Tuning a two-helix binder against a Pseudomonas methyltransferase

A tryptophan on the target's first helix offers its broad ring at the center of this binding site. The target is a class I SAM-dependent methyltransferase from Pseudomonas aeruginosa, possibly one domain of it, and the binder is a 66-residue helical hairpin.

Target sequence: MTATEQIMALLERWDRQQEGYIRQREERYEAMFQLLEDLFGRDGRFTAIDAACGPGSLGRRLLERFPAARVVALDADVMLLEIARTALAGFAERVRVVECDLTDPGWTERVAEARESLAGERPAALLSSTALHWLSPAELAGFYAQAGELLAPGGVLLNADHMRYYRRWLGLADLSLTP

Starting binder: SELQEAIEEFEEAMEDFFEYQEKLEKAEEEGDPDEEEILAALDVRHEKVVAALEKLLKVYKEEEQQ

Predicted starting complex, target first:
Amino acid sequence: MTATEQIMALLERWDRQQEGYIRQREERYEAMFQLLEDLFGRDGRFTAIDAACGPGSLGRRLLERFPAARVVALDADVMLLEIARTALAGFAERVRVVECDLTDPGWTERVAEARESLAGERPAALLSSTALHWLSPAELAGFYAQAGELLAPGGVLLNADHMRYYRRWLGLADLSLTP
Amino acid sequence: SELQEAIEEFEEAMEDFFEYQEKLEKAEEEGDPDEEEILAALDVRHEKVVAALEKLLKVYKEEEQQ
Repeated sequence: MTATEQIMALLERWDRQQEGYIRQREERYEAMFQLLEDLFGRDGRFTAIDAACGPGSLGRRLLERFPAARVVALDADVMLLEIARTALAGFAERVRVVECDLTDPGWTERVAEARESLAGERPAALLSSTALHWLSPAELAGFYAQAGELLAPGGVLLNADHMRYYRRWLGLADLSLTP
Repeated sequence: SELQEAIEEFEEAMEDFFEYQEKLEKAEEEGDPDEEEILAALDVRHEKVVAALEKLLKVYKEEEQQ
């Protein structure tokens, strides 16, 4: 088998087998983004926090979907942040990528500094897909209290991994959870 | 060779991703509380596959021009 034939076989296999993964990710992100669109409008000018952003996929899709939005992306893992900086490079005017540990109470100051450099408004949304289930109950309570102080009035916190916790924590603004 | 090493890196990244994809499928079937951690690990592995592919295509194009 030539190198060209080997590469083509691998690409065909990759394309075929990742389809389920792509669909699953799109459904999760679409649910979050539909809520944001309902709250702020597709052309809305708002600032969102991508908490524990990993490789930056959530923040990138948000910036693609909402042309006037800004993102502050946070993660403690420097290797993931290098991937995120690459993925987000095309949005340099609307994104800041920040190395930050969510268990460190100083994370809100790091967000405030990044937001000021974007000339951004007080955050209207905090989004996470995975990070919050790794926090202890005490750490999680502290994080929600700090998020509540950081978010603008009417701001929302959306955690796809912990949907049953959203209503308790947001006293701030998750009005979409009304009966 | 550099090309063969890039091919192997891409294939290894793919196999790692597929392993976690299978873990996710099993976790969904069984209601495993680790499902969300597995999905996060799968997201990371997806980005690593993309990076390996970009490197492979760059190396392939360079060697084609020799």

Every structure and every change in binding here is computed by a model, and none is measured. Each step mutates the incumbent, the best design so far. Mutations always refer to the binder and come in pairs, so their separate effects are uncertain.

1. What does E36D/E54F do? On the binder's second helix, E36 grazes target H133 and H162, while E54 has no lasting contact. The variant is predicted to bind much better and becomes the incumbent. D36 stays peripheral, but F54 settles against target M79, E82 and I83, and binder V50 gains target P55. Covering a largely nonpolar patch with a ring is the likeliest source of the gain.

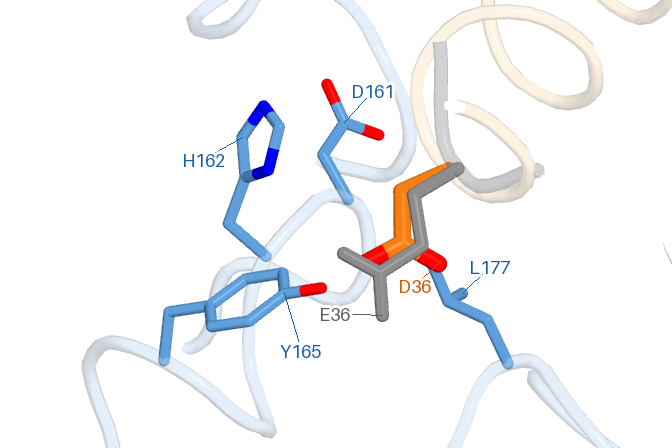
E36D near target D161, H162 and Y165, with the old side chain gray, the new one orange and target residues blue. Each close-up shows one of several predicted models, with close polar atoms joined by dashes; a bond that most other predictions lack is treated as absent in the text.

2. How does D43Y/H46E fare? Binder D43 hydrogen-bonds to target Y21 and forms a salt bridge with R28, though it lies near the like-charged D161; binder H46 rests on target W14 and Y21 and hydrogen-bonds to Q18. The pair is predicted to be strongly deleterious, and the model cannot place the binder reliably. Tyrosine lacks the charge to pair with arginine, and glutamate probably suits aromatic neighbors less than histidine does.

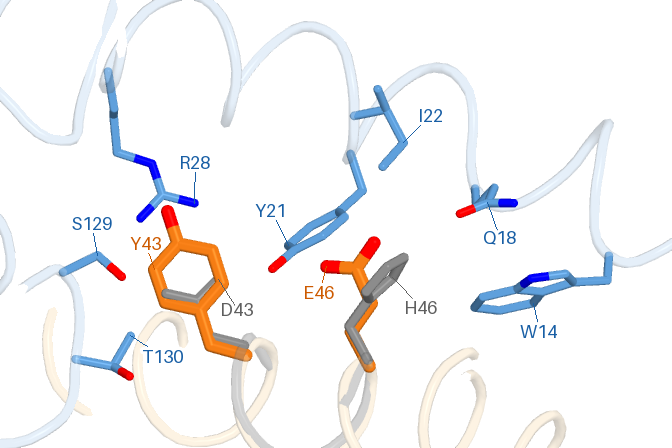
D43Y/H46E, overlaid on the earlier pose, with target W14, Q18, Y21 and R28.

3. What follows from L3S/F54L? Binder L3 only brushes target A3 and I7, whereas F54 lies on target M79, E82 and I83. This is a far poorer predicted binder, with no dependable pose. Leucine is nonpolar too, but may cover less of the patch than a flat ring.

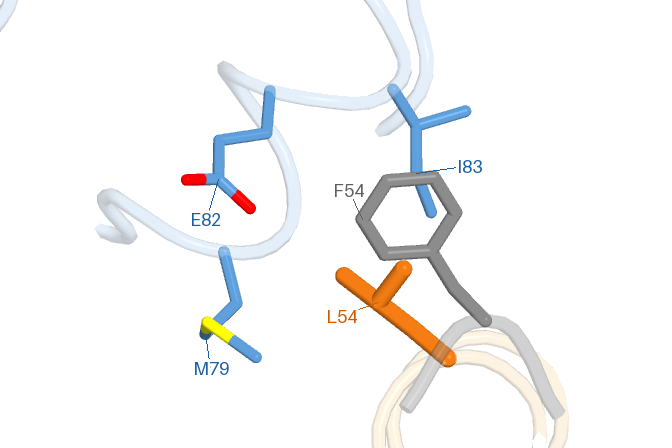
F54L beside target M79, E82 and I83.

4. What about F17L/Y60S? Binder F17 contacts target W14 and Y21, and binder Y60 sits on target I7 while hydrogen-bonding to T4. The variant badly underperforms in silico, and its placement is uncertain. Both mutations shrink an aromatic side chain, plausibly leaving gaps along the target's first helix.

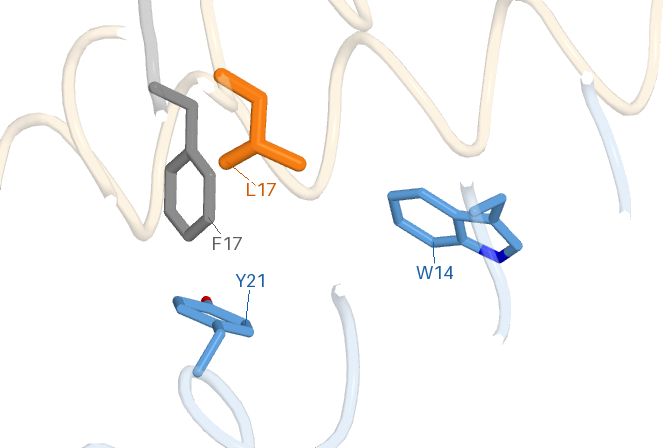
F17L beside target W14 and Y21.

5. How does the interface respond to I7F/F10H? On the binder's first helix, I7 meets target A3 and I7, and F10 meets target L10, L11 and W14. By the model, the variant is much less likely to bind, and no trustworthy complex emerges. Phenylalanine may crowd position 7, and histidine puts polar atoms against a greasy surface.

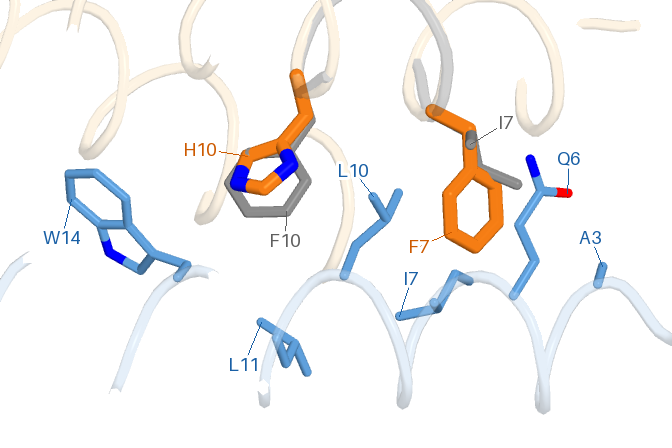
I7F/F10H, overlaid on the earlier pose, with target A3, I7, L10, L11 and W14.

6. What comes of L3F/A40Q? Binder L3 skims target A3 and I7, and binder A40 nestles against target H133 and W134. The variant is predicted to bind worse. F3 makes fuller contact, but Q40 loses target W134, and packing along the binder's first helix rearranges. The longer glutamine may fit poorly where the chains approach closely.

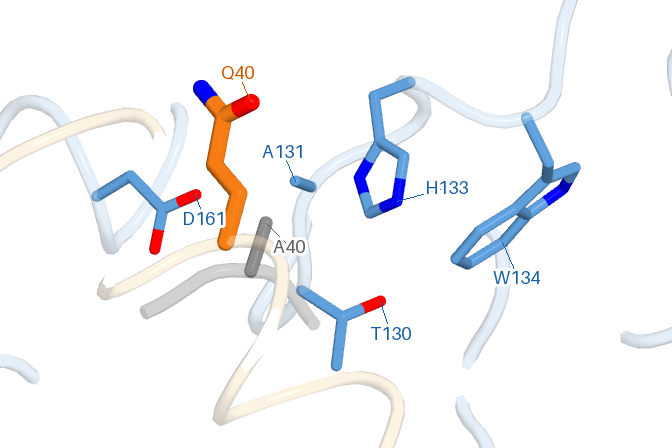
A40Q among target T130, H133 and W134.

7. Where does I7H/F17E lead? Binder I7 leans on target A3 and I7, and F17 on target W14 and Y21. The mutations are predicted to be highly deleterious together, leaving the binder's position unresolved. Each puts a polar group on a nonpolar surface, although the losses in steps 4 and 5 suggest that shape matters as well.

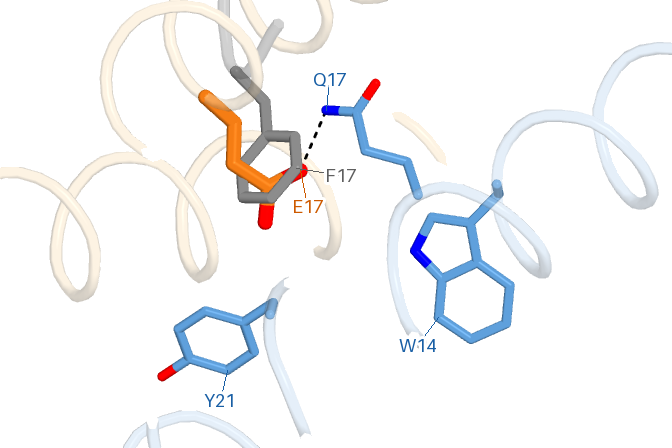
F17E near target W14, Q17 and Y21.

8. What is the effect of V44A/F54K? Binder V44 touches target W134, and F54 covers target M79, E82 and I83. The result is a much poorer predicted binder that the model cannot dock convincingly. Lysine could in principle pair with target E82, but probably cannot replace the ring's packing, and alanine offers W134 less surface.

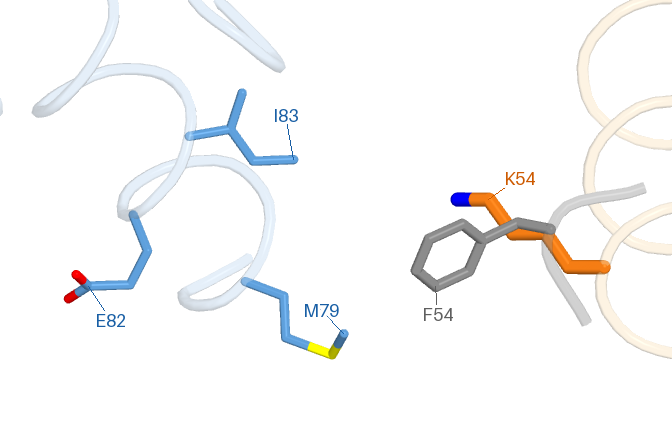
F54K beside target M79, E82 and I83.

9. How does L42R/E47S compare? Binder L42 lies against target Y21, and binder E47 against target P55 and L80. This variant underperforms in silico. R42 keeps Y21 and adds a hydrogen bond to target Q24, but comes close to the positive target R28; S47 keeps L80 and loses P55. Repulsion and lost packing may outweigh the new bond.

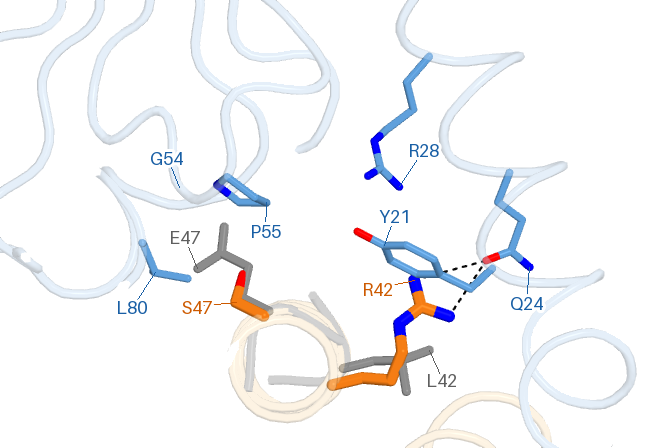
L42R/E47S with target Y21, Q24, R28, P55 and L80.

10. What happens with M14L/K58Y? Binder M14 fits among target L10, R13 and W14, and binder K58 forms a salt bridge with target E82. The variant is predicted to bind far worse, without a reliable pose. Tyrosine cannot keep the charge pair, and branched leucine may follow the surface less well than flexible methionine.

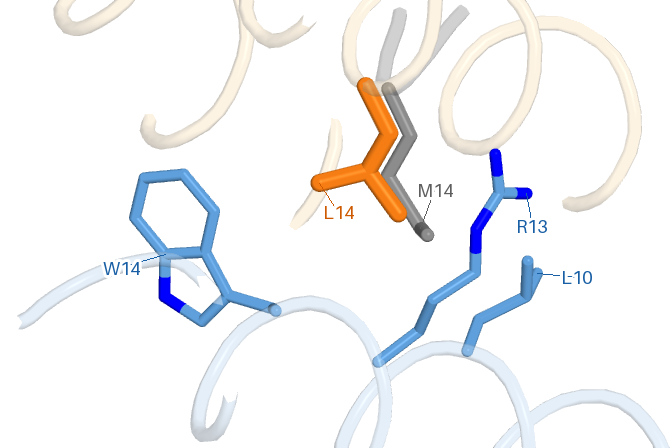
M14L among target L10, R13 and W14.

11. What does the model make of L3E/F18Y? Binder L3 has only a glancing contact with target A3 and I7, while binder F18 presses on target R13, W14 and Q17. The pair is predicted to be severely deleterious, and the binding mode becomes uncertain. The added hydroxyl may lack room, or position 3 may matter more than it appears to; the contacts do not settle this.

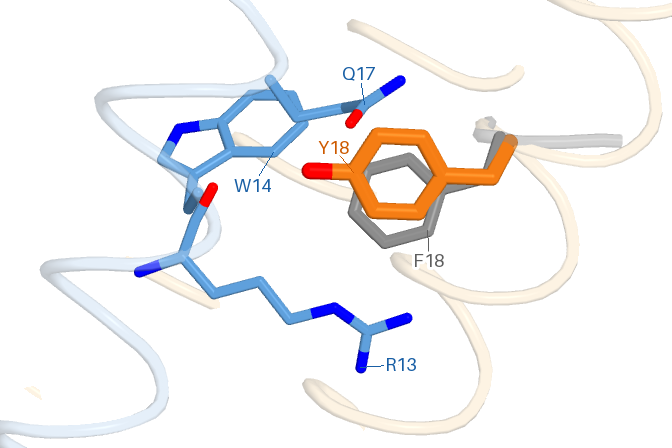
F18Y, overlaid on the earlier pose, with target R13, W14 and Q17.

12. How does E35Y/A40V turn out? Binder E35 has no consistent partner, and A40 touches target H133 and W134. The variant is less likely to bind, by the model. Y35 gains a hydrogen bond to target Q24, but V40 loses W134, as glutamine did. Even a modest branch may disturb this close fit.

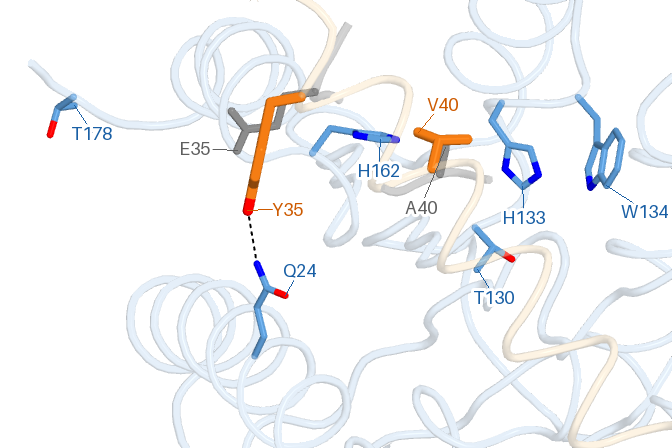
E35Y/A40V with target Q24, T130, H133 and W134.

13. What results from E28K/L53K? In the incumbent, binder E28 makes no stable contact, and binder L53 rests on target L11. The variant outperforms it in silico by a wide margin and takes its place. K28 hydrogen-bonds to target Q24 and K53 still lies on L11, presumably through its hydrocarbon stem, while binder E15 loses its salt bridge to target R13. These changes hardly explain so large a gain; reducing the binder's considerable negative charge might contribute.

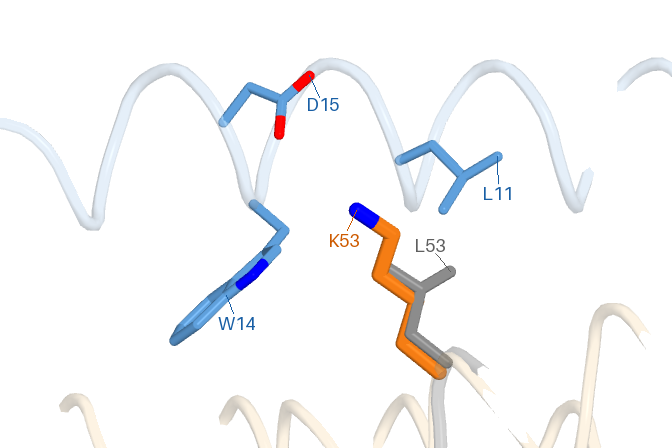
L53K near target L11, W14 and D15.

14. How does A51S/L56Y perform? Binder A51 contacts target M79, and binder L56 contacts target I7. It is a poorer predicted binder than the incumbent. Y56 retains I7, but S51 only skims target M79 and L80, binder V50 loses target P55 and I83, and binder A40 loses target W134. A polar serine or a bulkier tyrosine may shift the second helix.

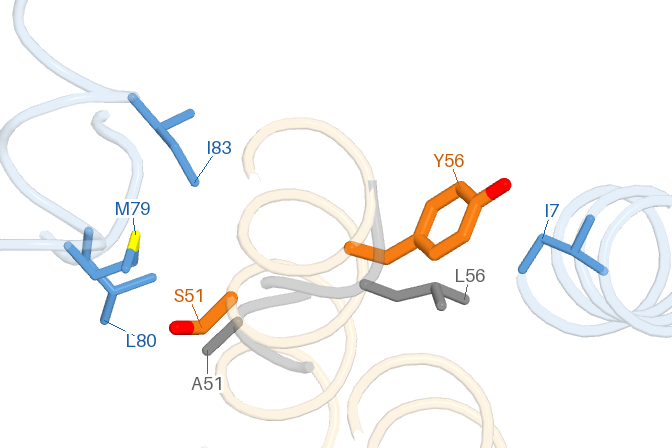
A51S/L56Y with target I7, M79, L80 and I83.

15. What does A40Y/F54V bring? Binder A40 now sits against target T130, H133 and W134, and F54 against target E82 and I83. The variant is predicted to bind much worse. Y40 keeps those neighbors, adds target A131 and hydrogen-bonds to W134, while V54 holds only I83. Losing the ring at 54 is the likelier cause, in keeping with steps 3 and 8, though tyrosine's bulk may also cost something.

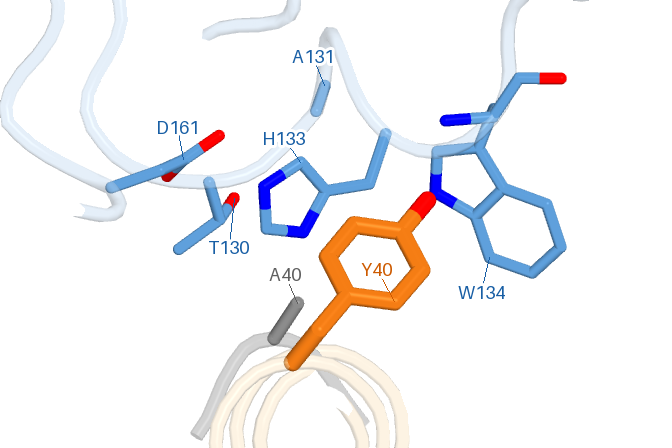
A40Y among target T130, A131, H133 and W134.

16. What changes with Q21E/E25N? Binder Q21 lightly touches target Q17 and Y21, and binder E25 grazes target Q24. The pair is predicted to be neutral, so the incumbent stays. E21 keeps the same faint contacts and N25 has no persistent one, as might be expected of polar exchanges at the rim.

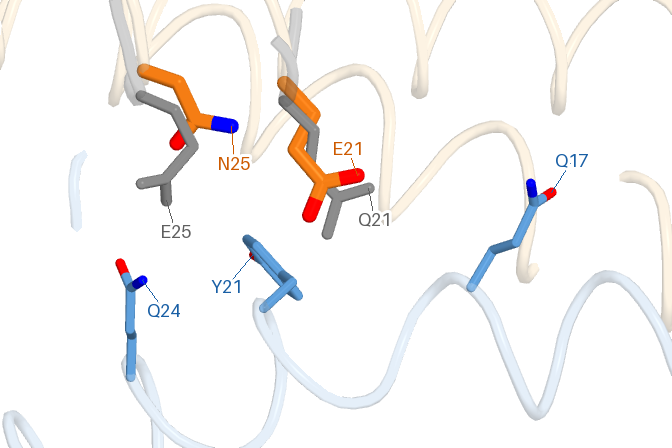
Q21E/E25N near target Q17, Y21 and Q24.

The best design overall comes from step 13 and carries E28K/E36D/L53K/E54F. It is predicted to bind far better than the starting binder, and its interface is modelled with confidence.

Final binder: SELQEAIEEFEEAMEDFFEYQEKLEKAKEEGDPDEDEILAALDVRHEKVVAAKFKLLKVYKEEEQQ

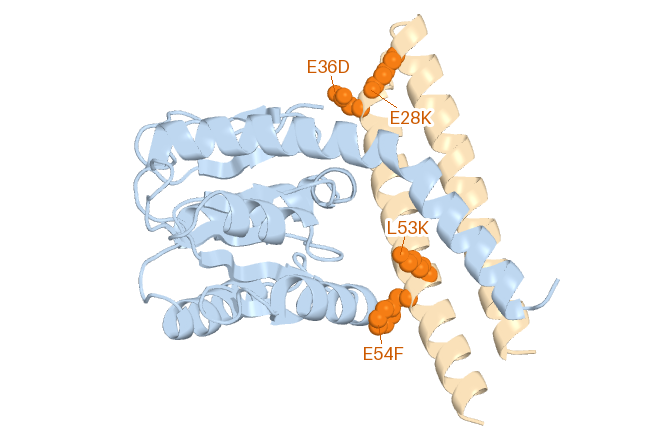
The final complex, with the target pale blue, the binder pale orange and side chains that differ from the start as orange spheres.

The predictions favor a nonpolar face along the target's first helix: binder I7, F10, M14, F17 and F18 cover the stretch from target I7 through W14 to Y21, supported by binder L56 and Y60. They also favor phenylalanine at binder 54, beside target I83, and small, snug alanines at 40 and 51. Polar side chains fit where they have partners: binder D43 with target Y21 and R28, H46 with target Q18, K58 with target E82, and K28 with target Q24. Lysine also suits binder 53, while 21 and 25 appear tolerant.

With the caution that no mutation is tested alone, the predictions argue against shrinking the aromatic contacts or making them polar, enlarging position 40, and placing positive charge beside target R28. An extra hydrogen bond does not seem to repay lost packing.